Scientist: An arginine on a helix stands out at this site on ClpS, the ATP-dependent Clp protease adapter from an unclassified Pseudoalteromonas.

The target is: MSGLKQADEIDTVRDSEKQKLQPPRKYQVILNNDDFTPMDFVVEVLIQFFNMNSDQAAEIMLKVHYDGKAICGIYSADIAQTRVEQVNKYARDNEHPLLCQCEQV

The starting nanobody is: QVQLVESGGGLVQVGGSLRLSCVVSGSTFSSSLIGWYRQAPGKRREMVADILPSGELYYAGSVKGRFTISRDNAKKTSYLQMNNVKPEDTGVYYCRLFDKRDYWGQGTQVTVSS

Co-folded model of the target and the binder:
Amino acid sequence: MSGLKQADEIDTVRDSEKQKLQPPRKYQVILNNDDFTPMDFVVEVLIQFFNMNSDQAAEIMLKVHYDGKAICGIYSADIAQTRVEQVNKYARDNEHPLLCQCEQV
Amino acid sequence: QVQLVESGGGLVQVGGSLRLSCVVSGSTFSSSLIGWYRQAPGKRREMVADILPSGELYYAGSVKGRFTISRDNAKKTSYLQMNNVKPEDTGVYYCRLFDKRDYWGQGTQVTVSS
Repeated sequence: MSGLKQADEIDTVRDSEKQKLQPPRKYQVILNNDDFTPMDFVVEVLIQFFNMNSDQAAEIMLKVHYDGKAICGIYSADIAQTRVEQVNKYARDNEHPLLCQCEQV
Repeated sequence: QVQLVESGGGLVQVGGSLRLSCVVSGSTFSSSLIGWYRQAPGKRREMVADILPSGELYYAGSVKGRFTISRDNAKKTSYLQMNNVKPEDTGVYYCRLFDKRDYWGQGTQVTVSS
């Protein structure tokens, strides 16, 4: 009666393979409001780094301003981290305190 | 309630050194953005140095190689070491912390005299 051990081994293999086949985890990229970054700079960031048109960018900029933060996009971990780094560098190069962060969905 | 208290400002001669401190209370501190900004009369507040939550450091081009930002998480304190100061470094220096939202100190005056 070794079928029980074989079933346990099969179940273990199935669990491992299910984990390998699950989609990659996603991260949301967020812009945070501050009192010094100009609104038009935030719109520029949204267009340049998040592929928004001007209407979408204005809408998200207003959410940042009034809600304190807004989700700008959802990406794989590597892409989300790259966007965060690009935006923070761009803001600092223009001497703005704008803070971009990512967090797991 | 988060509070930031800057200290260490004052008069310093051109080419001299000064160390600013910012003591933070009411925050975990260790995972937050911490930074230093400055404002000269008639000018907008500008970045001097930031430590991002990632640990990545940024300096304004005008202070690179002369100023060093650091943090002591046990003391919840950030430092700005200012070396080889120039007249252009004169201004009010503000500590910044981001912890779920932005917090700013009241500022400490630095005056560089020739």

Numbering runs sequentially along each chain, with no antibody scheme. How do they meet?

Colleague: That arginine, the target's Arg92, forms a salt bridge with the binder's Asp50. The binder's Leu33 and Phe98 rest against target Leu99, while its framework residues Arg45 and Trp104 meet target Phe36. All structures and binding effects here come from computation, not measurement.

Scientist: What do Asp50→Ala and Leu52→Phe do together in the binder's CDR2?

Colleague: The mutant is far inferior by the score, with no reliable pose. Alanine cannot keep the salt bridge, and phenylalanine adds bulk where leucine meets target Asn88. Either could be responsible.

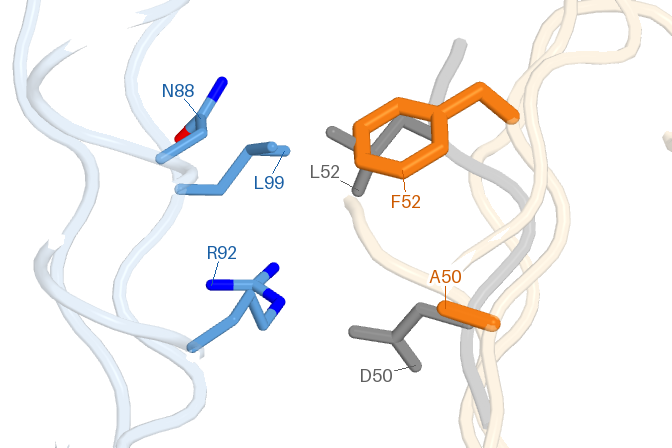
Asp50→Ala and Leu52→Phe, overlaid on the earlier pose near Asn88, Arg92 and Leu99, with old side chains gray, new ones orange and target residues blue. The close-ups each come from a single predicted structure, whose polar contacts are dashed; some don't hold up in repeat predictions, and the text doesn't count them.

Scientist: And Asp102→Ser, in CDR3?

Colleague: It is a better predicted binder and becomes the incumbent. Aspartate grazes target Asp34, whereas serine grazes Asn33, so removing a negative charge near another may help. Elsewhere, binder Arg44 gains contact with target Pro38, and binder Met47 and Ala60 with target Glu95.

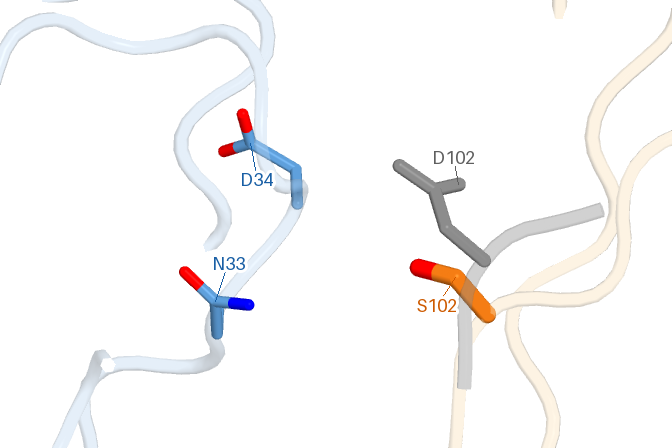
Asp102→Ser beside target Asn33 and Asp34.

Scientist: What about Phe98→Tyr, also in CDR3?

Colleague: The modelled interface deteriorates sharply. The incumbent's phenylalanine lies against target Asn32, Leu99 and Gln101, but the mutant has no dependable placement. Perhaps that spot cannot accommodate the added hydroxyl.

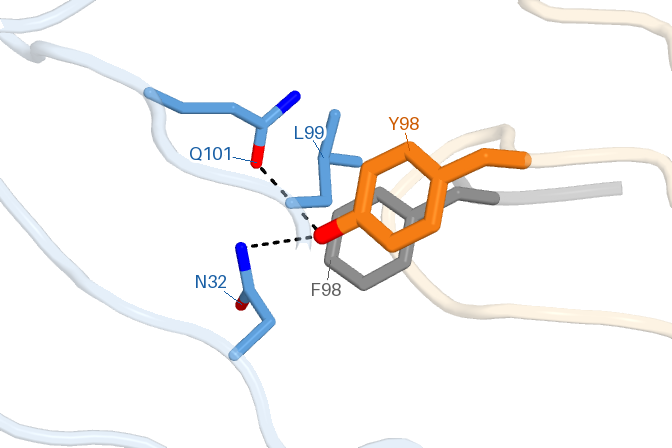
Phe98→Tyr with target Asn32, Leu99 and Gln101.

Scientist: Suppose Leu33→Tyr in CDR1 comes with Ser102→Arg.

Colleague: That is expected to reduce affinity greatly. Both side chains grow, one beside target Leu99 and the other beside Asn33. With the pose uncertain, neither swap can be singled out.

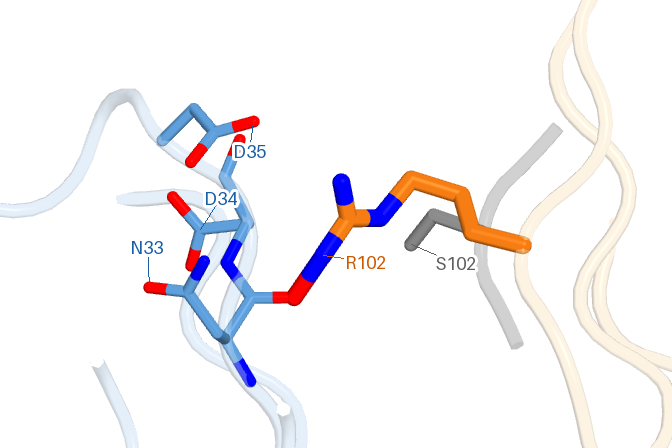
Ser102→Arg near target Asn33, Asp34 and Asp35.

Scientist: How does Phe98→Ile fare?

Colleague: It is computed to be strongly unfavorable, and no clear pose emerges. Isoleucine is hydrophobic too, but shorter and branched near the backbone, so it may not cover the ring's patch on target Asn32, Leu99 and Gln101.

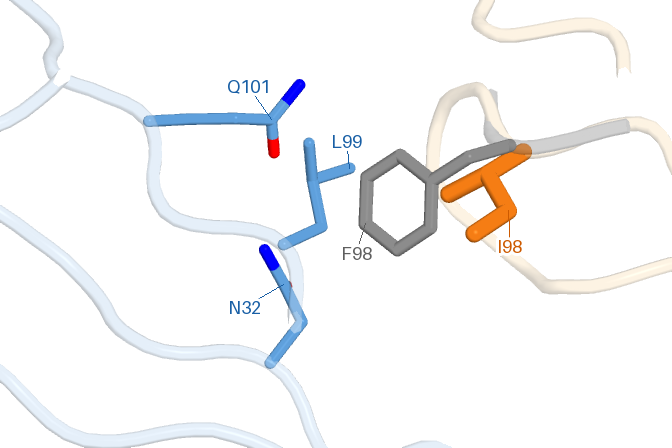
Phe98→Ile amid target Asn32, Leu99 and Gln101.

Scientist: And Leu52→Met?

Colleague: This is a poorer predicted binder. Both residues lie against target Asn88, so the contacts don't explain the difference. Methionine's greater flexibility might carry a cost.

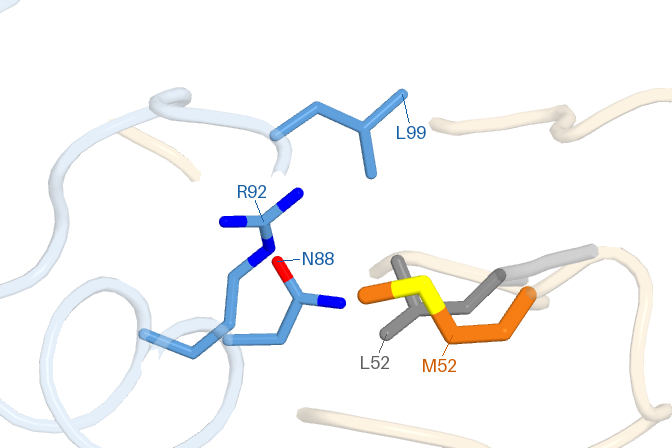
Leu52→Met near target Asn88, Arg92 and Leu99.

Scientist: What happens with Arg96→Ser, Phe98→Tyr and Ser102→Ala, all in CDR3?

Colleague: By the score, the mutant is much inferior, and its placement is unresolved. Binder Arg96 sits near the like-charged target Arg92, but also hydrogen-bonds to the backbone of target Pro97, which short serine is unlikely to reach. Tyr98 is already costly alone, so we learn little about the other swaps.

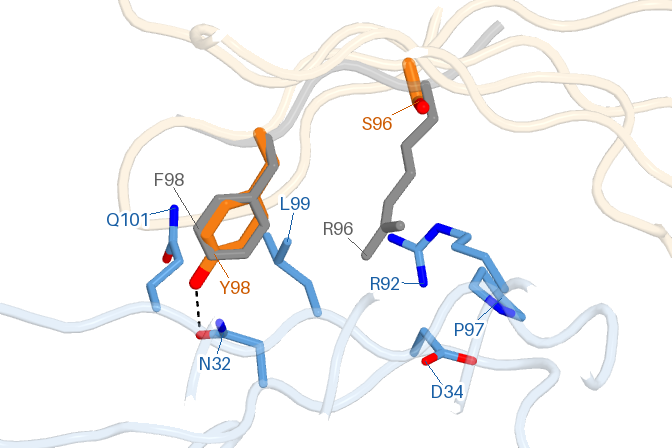
Phe98→Tyr and Arg96→Ser with target Asn32, Asp34, Arg92, Pro97, Leu99 and Gln101.

Scientist: What does Leu33→Phe do?

Colleague: It is expected to reduce affinity. The incumbent's leucine nestles against target Leu99, while the mutant lacks a trustworthy pose. A rigid ring may fit poorly among the present neighbours, which include binder Phe98.

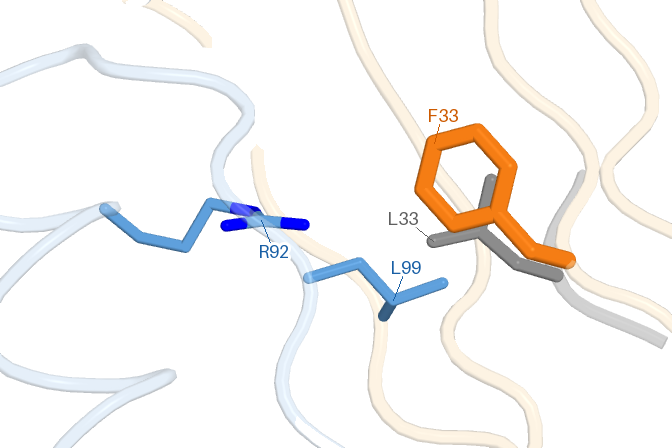
Leu33→Phe beside target Arg92 and Leu99.

Scientist: And Asp50→Gln?

Colleague: The modelled interface deteriorates badly, leaving no settled pose. Glutamine can form hydrogen bonds but has no charge to pair with target Arg92. Since this swap stands alone, it suggests the salt bridge matters.

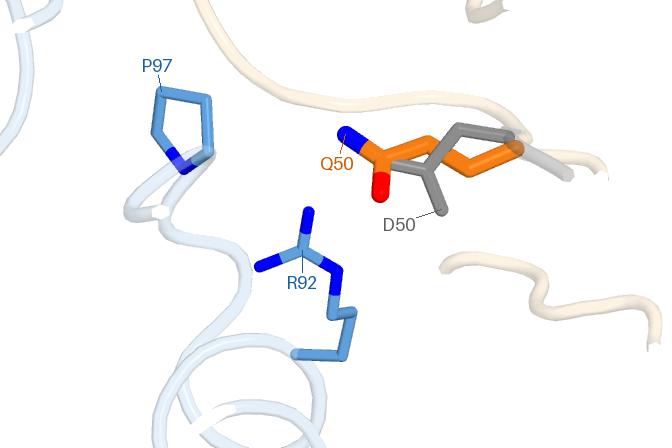
Asp50→Gln, overlaid on the earlier pose near target Arg92 and Pro97.

Scientist: What of Phe98→Leu?

Colleague: It is a far poorer predicted binder, again without a reliable pose. Leucine offers target Asn32, Leu99 and Gln101 less surface than the ring does. With these neighbours, phenylalanine seems to fit better than any substitute so far.

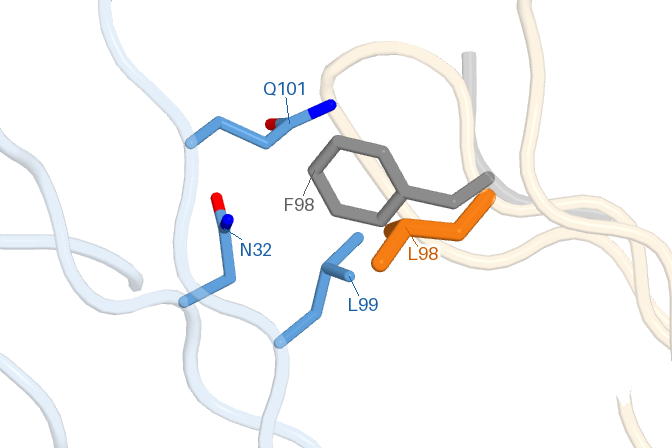
Phe98→Leu facing target Asn32, Leu99 and Gln101.

Scientist: How about Pro53→Leu, in CDR2?

Colleague: That is computed to be very unfavorable, and the binder's position becomes uncertain. Proline only brushes target Leu99 and Gln101, so lost contact explains little. Leucine may loosen the loop without offering a polar partner in return.

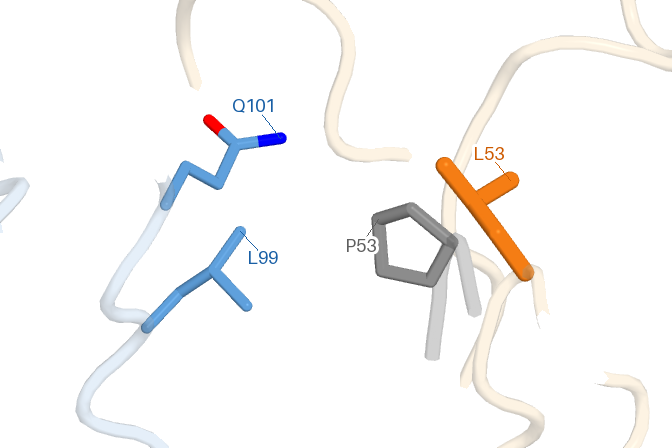
Pro53→Leu, overlaid on the earlier pose beside target Leu99 and Gln101.

Scientist: What if Leu33→Tyr, Pro53→Glu and Phe98→Leu come together?

Colleague: The mutant is superior by the score and takes over as incumbent. Tyr33 keeps the contact with target Leu99. Leu98 holds target Asn32 and Leu99 but gives up Gln101, to which Glu53 now forms a hydrogen bond. Binder Met47 gains target Pro97 and leaves Arg92, binder Arg44 leaves target Pro38, and binder Glu46 is no longer near the like-charged target Glu95.

Scientist: How does that square with Leu98 alone?

Colleague: The swaps appear to depend on each other. A larger residue at 33 may complement a smaller one at 98 around target Leu99, while glutamate takes over Gln101. No single swap can claim the gain.

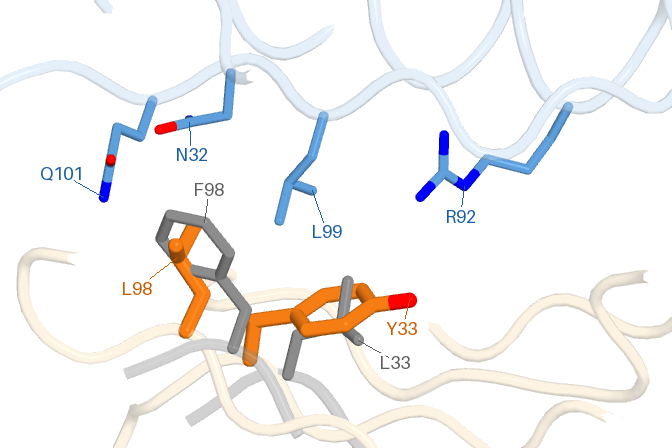
Phe98→Leu and Leu33→Tyr with target Asn32, Arg92, Leu99 and Gln101.

Scientist: From there, what about Leu98→Phe with Ser102→Arg?

Colleague: The pair is expected to reduce affinity substantially. Phe98 regains target Gln101, but Glu53 loses its hydrogen bond there. Arg102 hydrogen-bonds to the backbone of target Asn33 and lies against Asp34, while binder Met47 and Asp50 add packing on target Arg92, and Met47 on Glu95. The extra contacts evidently don't compensate, and the ring may be crowding Tyr33 or Glu53.

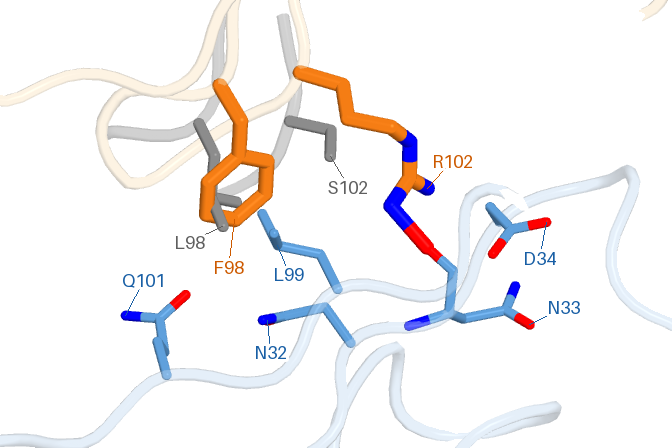
Leu98→Phe and Ser102→Arg near target Asn32, Asn33, Asp34, Leu99 and Gln101.

Scientist: And Ser54→Asp in CDR2, together with Leu98→Phe and Ser102→Arg?

Colleague: Against the incumbent, this is far inferior by the score. Ser54 has no lasting target contact, whereas aspartate puts a negative charge near target Glu85. Arg102 makes the same contacts as before, and Phe98 touches target Asn32 and Leu99. Glu53 again loses its bond to Gln101, so repulsion need not be the main cause.

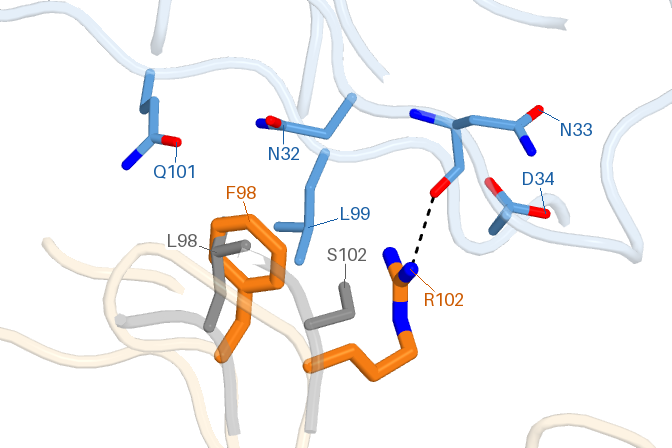
Leu98→Phe and Ser102→Arg among target Asn32, Asn33, Asp34, Leu99 and Gln101.

Scientist: What do Ser54→Asp, Leu57→Ile and Ser102→Arg give?

Colleague: A much poorer predicted binder, with no clear pose. Neither CDR2 position touches the target consistently in the incumbent, and Ser102 only skims Asn33. Aspartate might again repel target Glu85, but the contacts cannot settle it.

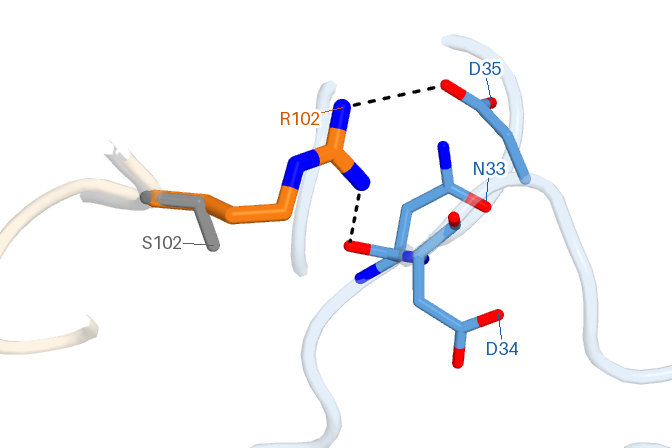
Ser102→Arg beside target Asn33, Asp34 and Asp35.

Scientist: And Glu56→Lys in CDR2, with Ser102→Arg?

Colleague: The combination is computed to be highly unfavorable. Both swaps make the binder more positive, and Glu56 has no stable target contact to lose. Without a dependable pose, the cause stays open.

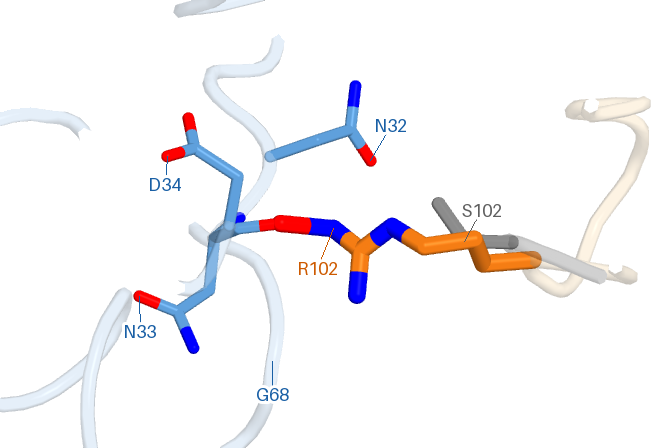
Ser102→Arg near target Asn32, Asn33, Asp34 and Gly68.

Scientist: What about Arg96→Val with Ser102→Arg?

Colleague: The modelled interface improves, and this mutant becomes the incumbent. Arg96 by now only grazes target Asn33, Asp34 and Pro97, and valine makes no lasting contact. Arg102 hydrogen-bonds to the backbone of target Asn33 and rests on Asp34, whose negative charge suits it. Every earlier Arg102 mutant keeps Arg96, so two arginines may compete for this loop. That is an inference, since neither swap appears alone.

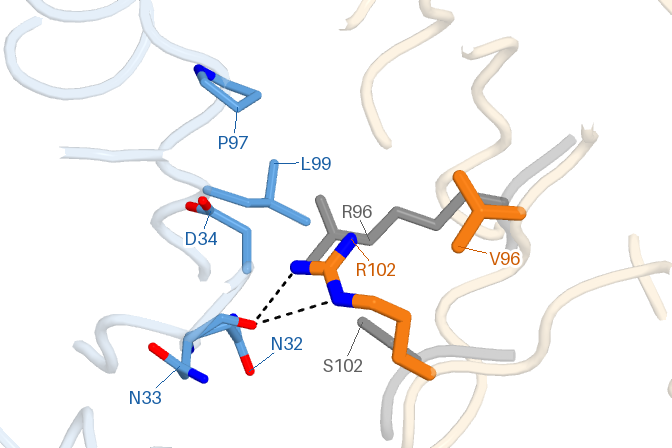
Ser102→Arg and Arg96→Val with target Asn32, Asn33, Asp34, Pro97 and Leu99.

Scientist: Where does that leave the design?

Colleague: That mutant is the best overall, carrying Leu33→Tyr, Pro53→Glu, Arg96→Val, Phe98→Leu and Asp102→Arg. It is a far better predicted binder than the start, though confidence in its interface is only moderate.

Its sequence is: QVQLVESGGGLVQVGGSLRLSCVVSGSTFSSSYIGWYRQAPGKRREMVADILESGELYYAGSVKGRFTISRDNAKKTSYLQMNNVKPEDTGVYYCVLLDKRRYWGQGTQVTVSS

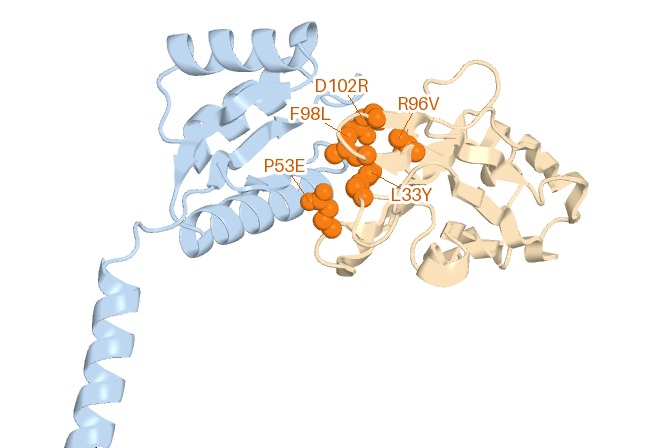
The whole final complex, with the target pale blue, the binder pale orange and side chains that differ from the start as orange spheres.

Scientist: So what does this target want from a binder?

Colleague: The predictions favor an acidic side chain at binder position 50 for target Arg92, with Tyr58 alongside and Leu52 against target Asn88. Around target Leu99 and Gln101, they favor binder Tyr33, Leu98 and Glu53 as a set: a ring, a smaller hydrophobic residue and a hydrogen-bond acceptor. At target Asn33 and Asp34, they favor Arg102 paired with a small, uncharged Val96.

The framework contributes too, although no swap tests it. Binder Tyr37, Arg45 and Trp104 cover target Phe36, Met47 meets target Pro97, and the Gly61 backbone hydrogen-bonds to target Glu95.

The predictions argue against neutralizing Asp50, replacing Leu52 with methionine, putting leucine at 53, or combining rings at both 33 and 98. Acids near target Asp34 or Glu85 also look risky, as do arginines at both 96 and 102, though those cautions are less certain.